# Minibinder substitutions against a Bacteroidota DUF3052 domain-containing protein

Target sequence: MKDLLRKLRYKDQQRILVLNADKGVVERLKKDNPELVIDTAIDPRFPYGLMLIFVKFMDEVDEMAPKAIHNLVADGHLWFAYPRRGNGKNGSDLDRDHGWGMLLDRGFDRVERIVINDDWAALRFRNIRFIKSARYR

Starting binder: MKFKKKPKTPEEVREFRRQLWVEFLEVKQEVWEIKITKEELKKIREEYREEIKKFIDNPKDFKELVKESDEFFDGLEENYEGYKELKKEQEKK

In silico complex, binder last:
Amino acid sequence: MKDLLRKLRYKDQQRILVLNADKGVVERLKKDNPELVIDTAIDPRFPYGLMLIFVKFMDEVDEMAPKAIHNLVADGHLWFAYPRRGNGKNGSDLDRDHGWGMLLDRGFDRVERIVINDDWAALRFRNIRFIKSARYR
Amino acid sequence: MKFKKKPKTPEEVREFRRQLWVEFLEVKQEVWEIKITKEELKKIREEYREEIKKFIDNPKDFKELVKESDEFFDGLEENYEGYKELKKEQEKK
Repeated sequence: MKDLLRKLRYKDQQRILVLNADKGVVERLKKDNPELVIDTAIDPRFPYGLMLIFVKFMDEVDEMAPKAIHNLVADGHLWFAYPRRGNGKNGSDLDRDHGWGMLLDRGFDRVERIVINDDWAALRFRNIRFIKSARYR
Repeated sequence: MKFKKKPKTPEEVREFRRQLWVEFLEVKQEVWEIKITKEELKKIREEYREEIKKFIDNPKDFKELVKESDEFFDGLEENYEGYKELKKEQEKK
């Protein structure tokens, strides 16, 4: 299995943002790169090149997306992790296609999906300025 | 902004909003690169407020878009000196 940082398209960032992650995910990231600085709260002056934000519900997306976008560098890697559990009634109103309206309304769209672990998948959102044909996924 | 017609449907308003945000994010990048002074930023903010006023007739849509714009530009203005300090720190290394 490829390490999680590689899946997230990590390059050389010295400092990344990881919000609301399970403790095991943060420990996995630190194990993969012990020198990496992982913020678990947004520094309002810092332009992050990579963000990984765990959400279970649309209202969390609606609250977090404006804050994330505000501190994201141009064409930075913006990931939202959501529960993989497929029955739809076990604690999430999010899936690959639904719940992301706040991001879509602010000019982002889905460009990639990865599996983090048994419980979580993540979608990468990209500013539509950088997407050829400005099409949805 | 490149709109030539007032958006009339909810979908057209959403598209106006999406394009507005593409431009806001371009402004943000220029601020972070310190290519825009704080005075210029305030002027740009006023220009966007006037664009929203020009194209958005529905009072509820207008209030929502102005609130979004104000929150965005407030954040940039409040943190402007912090961006300058961070850039100086990075250039020393």

Every structure and every effect on binding described here is a computational prediction, not a measurement.

## Binder helix 3

Round 1 makes E64K, G75V and L86Y, and the variant's predicted grip on the target is tighter than before. V75 rests against target H70, which glycine only grazed, so the added side chain plausibly fills a gap. Y86 keeps leucine's contacts with target F46 and P47, K64 makes no lasting contact, and binder N79 slips off target P44. Credit cannot be divided, and all three substitutions enter the parent sequence, the best design so far.

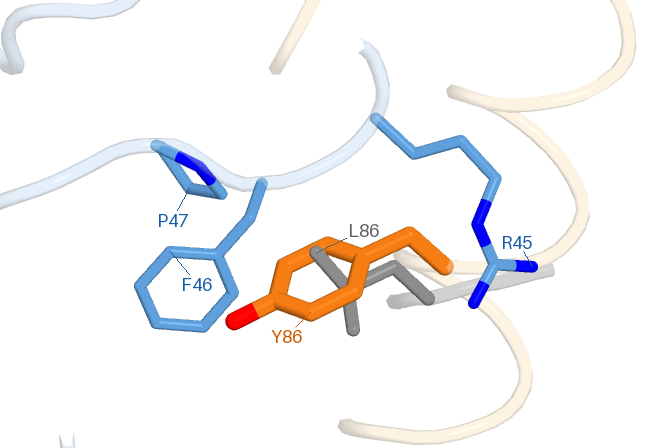
L86Y beside target R45, F46 and P47, with the old side chain gray, the new one orange and target residues blue. These views use one predicted model apiece and draw its polar contacts as dashes; the text goes by what most predictions agree on, which may be fewer bonds.

When F72Q, N79W and G82F are introduced in round 2, the predicted complex is far weaker, with no reliable placement of the binder. In the parent, F72 lies against target H70, while N79 and G82 skim target P44 and R45. Losing the phenyl ring or crowding that edge could each be responsible.

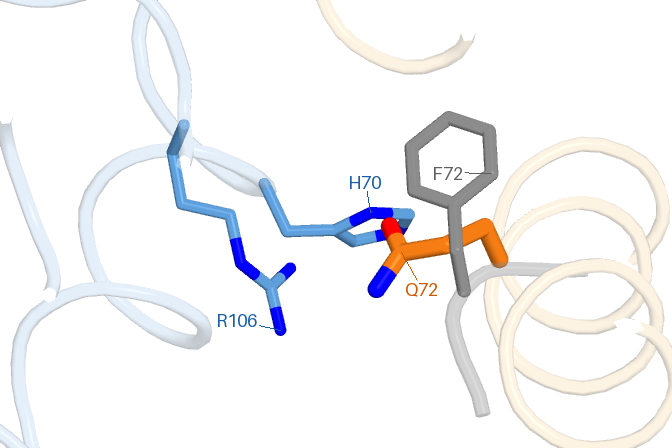
F72Q near target H70 and R106.

## Binder helix 1 and its neighbors

The verdict on round 3, with R17K, Q19Y, E26Y and K28R, is reduced predicted binding. K17 loses arginine's salt bridge to target D105, and Y26 still touches target R129 but cannot pair with its charge. R28 keeps the hydrogen bonds to the target backbone at I69, H70 and L72 but stops leaning on H70, and Y19 makes no steady contact. The lost salt bridges are a plausible cost.

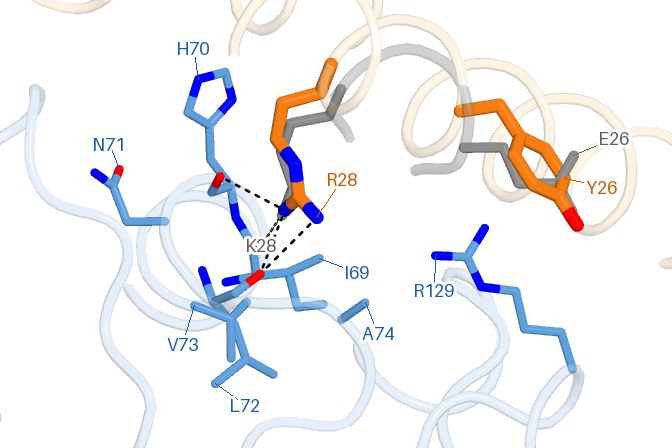
K28R and E26Y with target I69 through A74 and R129.

In round 4, E15D, Q19E, E33A and S69L are together likely beneficial for binding, by prediction. None of the new side chains holds a steady contact. Binder R18 gains a hydrogen bond to the backbone of target F108, while L25, E26 and E68 lose some packing, so the contacts do not clearly explain the gain. This variant becomes the parent sequence.

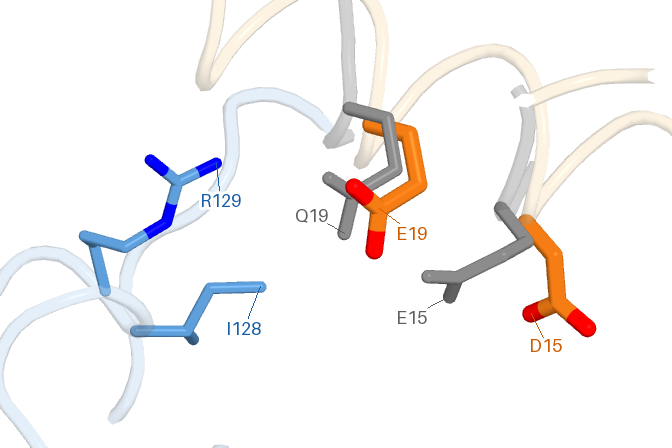
Q19E and E15D near target I128 and R129.

Round 5 sets W21Y, V22H and E85Y against the parent sequence, and the predicted advantage goes to the parent by a wide margin. Y21 still meets target R106 and adds I69. H22 hydrogen-bonds to target R129 but gives up valine's nonpolar contact with I128, and Y85 loses the salt bridge to target R45. Binder R17 and R18 also loosen around target D105 and F108, and the new contacts apparently do not compensate.

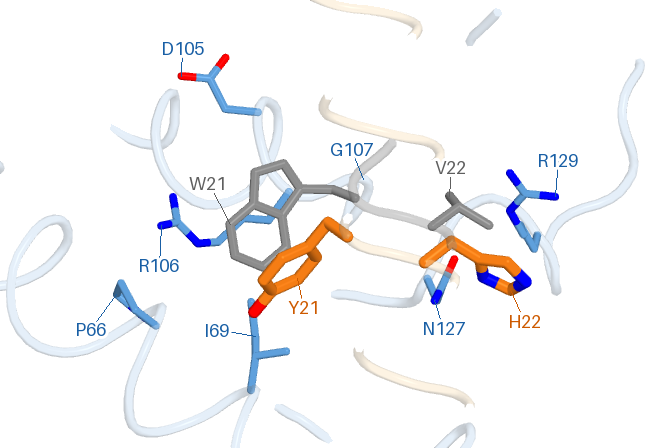
V22H and W21Y near target I69, R106 and R129.

## The target surface from L104 to F108, and R129

Round 6's changes, R18W, L25R, F72N and Y86E, seem to hurt predicted binding badly, leaving no credible docking. The parent's R18 hydrogen-bonds to the target backbone at L104 and F108, a reach that rigid tryptophan would struggle to copy. The other substitutions put polar groups where hydrophobic ones met target F108, H70, F46 and P47.

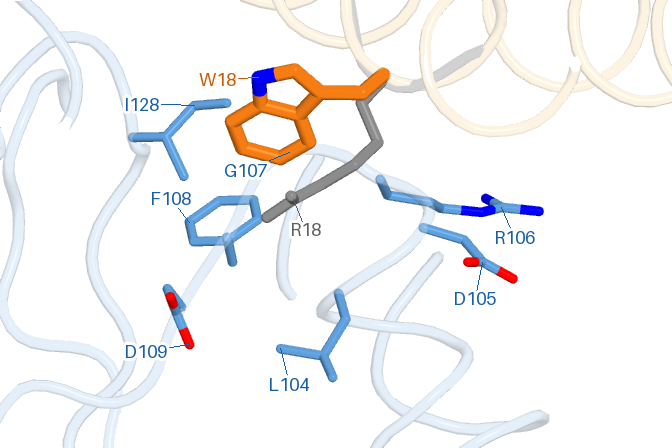
R18W, laid onto the earlier design's pose, near target L104 through D109 and I128.

With R17L, R18Y and Q29R in round 7, the modelled grip is far looser and the binder's position is uncertain. Leucine cannot form R17's salt bridge to target D105, and tyrosine lacks the guanidinium group that R18 offers the target backbone. Q29's contact with target A74 may also suffer.

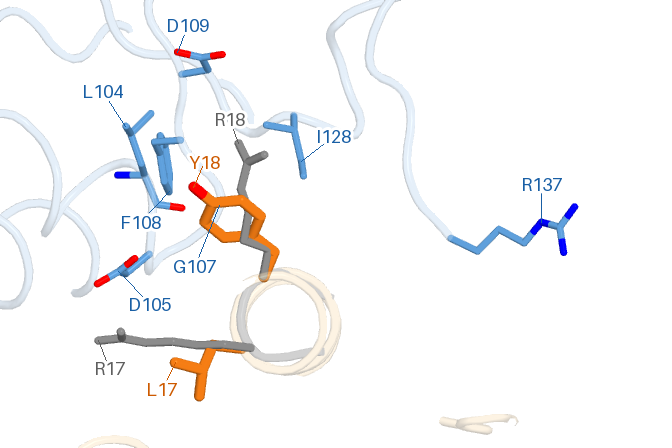
R18Y and R17L near target L104, D105, F108 and I128.

When round 8 introduces E19M, V22I, L25P and E26K, the computed complex is much weaker. I22 keeps valine's contacts with target I128 and R129, and M19 stays clear of the target. P25 loses leucine's contact with target F108, and proline may distort the helix. K26 replaces a salt bridge to target R129 with a like charge, and binder R18 loses its bond to the F108 backbone.

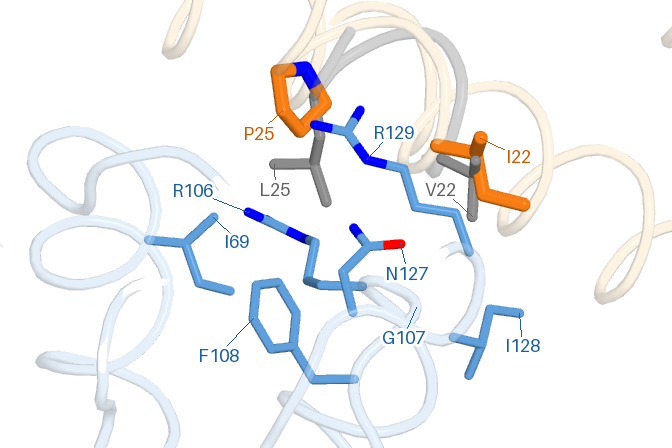
V22I and L25P near target F108, N127, I128 and R129.

For R17N, R18V, V22Y and G82E in round 9, the verdict is sharply reduced predicted binding, without a dependable pose. Both arginines facing target D105 give way to shorter, neutral residues. Tyrosine may also be too large for V22's place against target I128 and R129, and E82 adds bulk near target R45.

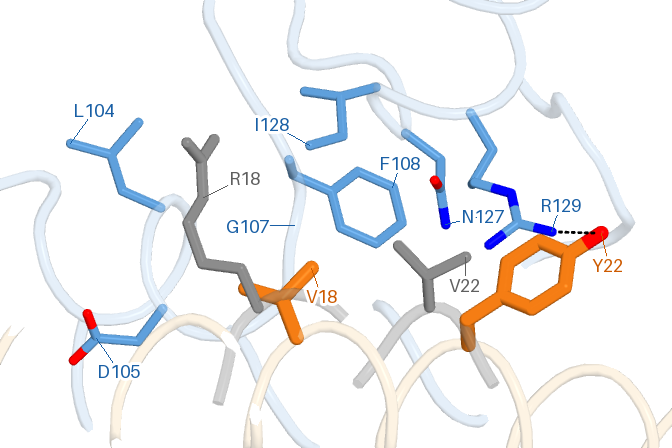
R18V and V22Y near target L104, D105, F108, I128 and R129.

## The target surface around P47 and H70, with the F108 side

Round 10 combines R18V, K28Y and G82W, which are predicted to be strongly detrimental, and no trustworthy complex emerges. The parent's K28 donates hydrogen bonds to the target backbone at I69 and L72, where exposed carbonyls should suit an ammonium group. This variant removes that group, takes away R18's hydrogen-bond donors and puts a large ring near target R45.

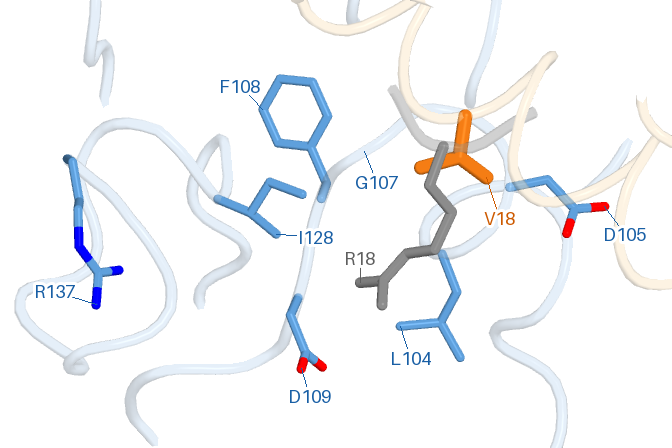
R18V near target L104, D105, F108 and I128.

Round 11 compares R17F, W32Y and Y86E with the parent sequence, and the prediction heavily favors the parent, as the variant finds no convincing fit. The parent's W32 covers target R45, F46, P47 and N71 and hydrogen-bonds to the H70 backbone. Tyrosine may fit less well, but the missing salt bridge to target D105, or a carboxylate facing nonpolar F46 and P47, could equally explain the result.

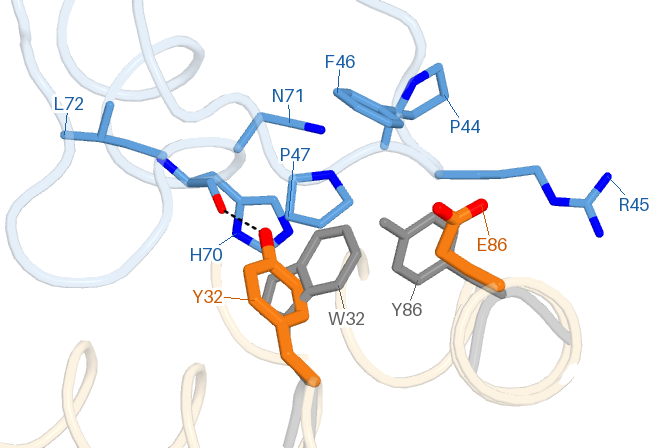
W32Y and Y86E near target P44 through P47 and H70 through L72.

In round 12, R18M, K28S, E68D and E89F seem to do severe harm in the prediction, and the binding mode is unresolved. Methionine keeps much of R18's length without its hydrogen-bond donors, and serine is probably too short to reach K28's backbone partners. F89 cannot form the salt bridge to target R45, while E68 only brushed target R106.

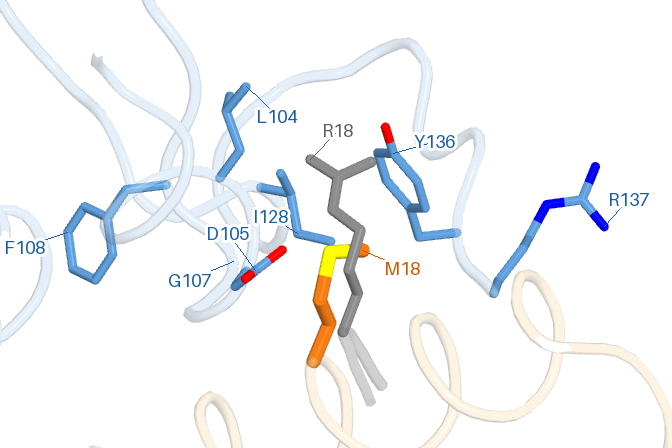
R18M near target L104, D105, F108 and I128.

Round 13's Q29H, F72T and N79A variant has a far looser predicted grip and cannot be placed with confidence. The parent's Q29 sits against target A74, and N79 has only a glancing contact with target P44. This is another poor outcome with a smaller, polar residue at binder position 72, suggesting that target H70 prefers a ring there.

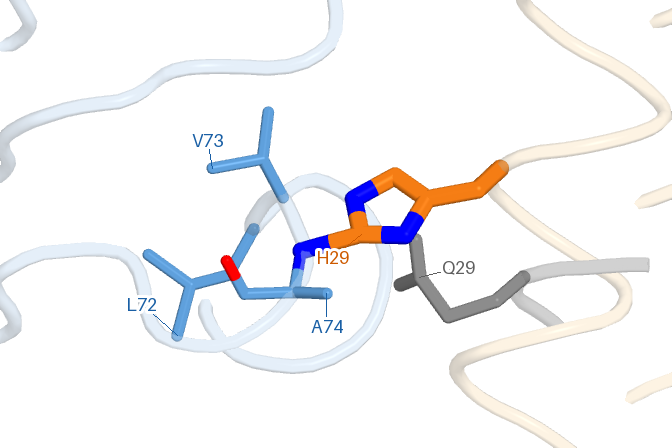
Q29H near target L72, V73 and A74.

When K28R, L76Y and E85T come in for round 14, the modelled complex is far weaker and its geometry unreliable. Arginine could still bond to the target backbone in round 3, so K28R alone may not explain this. Tyrosine may crowd target H70 where L76 fitted, and T85 has no charge to pair with target R45.

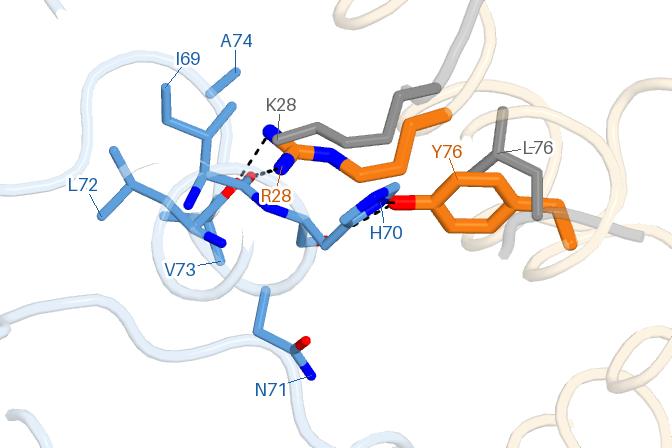
K28R and L76Y beside target I69 through A74.

## Along the length of helix 1

The verdict on round 15, with R18G, W21Y, E26F and Y86F, is greatly reduced predicted binding in a shifted pose. G18 loses arginine's hydrogen bonds and only skims target D105 through G107. F26 touches target R129 without a salt bridge, and binder L25 leaves target F108. Y21 adds a hydrogen bond to target R106 and F86 stays on target F46 and P47, so positions 18 and 26 are the likelier causes.

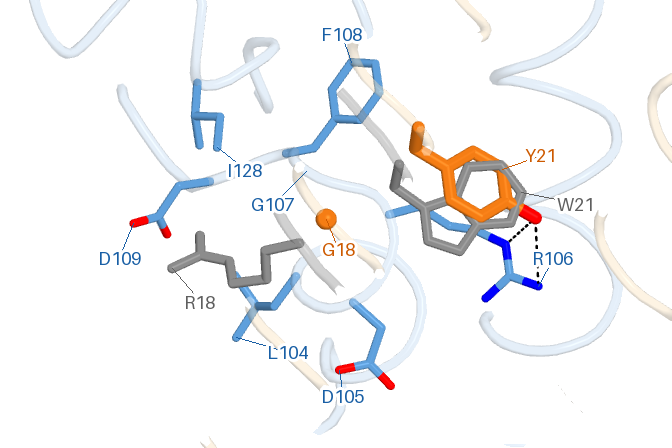
R18G and W21Y near target L104 through D109 and I128.

In round 16, V22I, L25I, E26Y and K28R are expected to be highly detrimental, and the binder has no well-defined seat. Y26 again removes the charge partner of target R129, and R28 brings a broader group toward target H70. The isoleucines remain hydrophobic, but their shape may alter the fit against target I128 and F108.

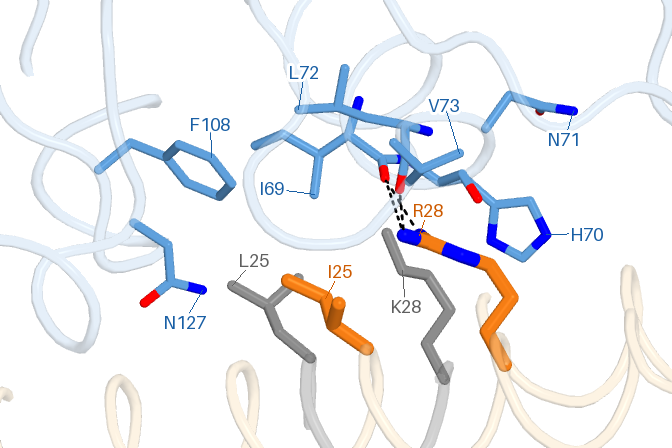
K28R and L25I near target I69 through V73, F108 and N127.

Round 17 matches L25V, W32R and E89Q against the parent sequence, and the prediction is roughly a tie. V25 leaves target F108 and only brushes I69 and N127, and Q89 loses the salt bridge to target R45. R32 trades tryptophan's broad packing for hydrogen bonds to the target backbone at P44 and R45, keeping the one to H70. Those bonds may offset the losses. The parent sequence is retained.

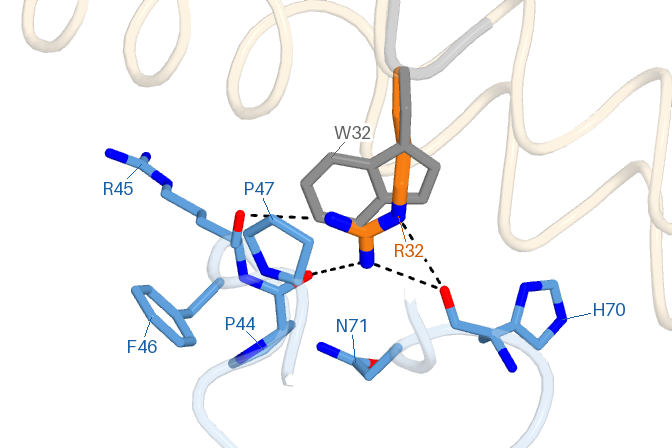
W32R near target P44 through P47, H70 and N71.

## What the target asks of a binder

The best design is the round 4 variant, with E15D, Q19E, E33A, E64K, S69L, G75V and L86Y. It has a confidently modelled interface and is predicted to bind better than the start.

Final binder: MKFKKKPKTPEEVRDFRRELWVEFLEVKQEVWAIKITKEELKKIREEYREEIKKFIDNPKDFKKLVKELDEFFDVLEENYEGYKEYKKEQEKK

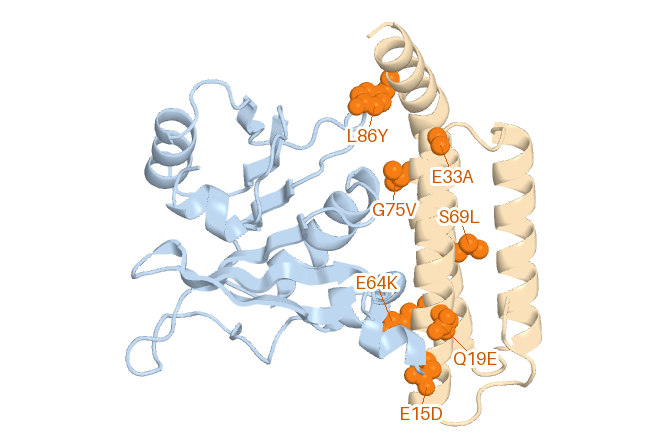
The final complex, with the target pale blue, the binder pale orange and side chains that differ from the start as orange spheres.

Because substitutions always come in groups, preferences at single positions are inferences. On binder helix 1, the predictions favor arginine at 17 for target D105, arginine at 18 for the L104 and F108 backbone, glutamate at 26 for R129, and lysine at 28 for the I69 and L72 backbone. Every variant that replaces one of these fares worse. Between them, W21 covers target R106 and compact, nonpolar V22 meets I128 and R129. Position 32 appears to accept either tryptophan's packing or arginine's backbone hydrogen bonds, and V25 and Q89 are tolerated alongside that arginine.

On binder helix 3, the predictions favor hydrophobic F72, V75 and L76 around target H70, Y86 against F46 and P47, and acidic E85 near R45. They argue against small polar residues at 72, glutamate at 86, larger side chains in place of G82, proline within helix 1 and a positive charge facing target R129.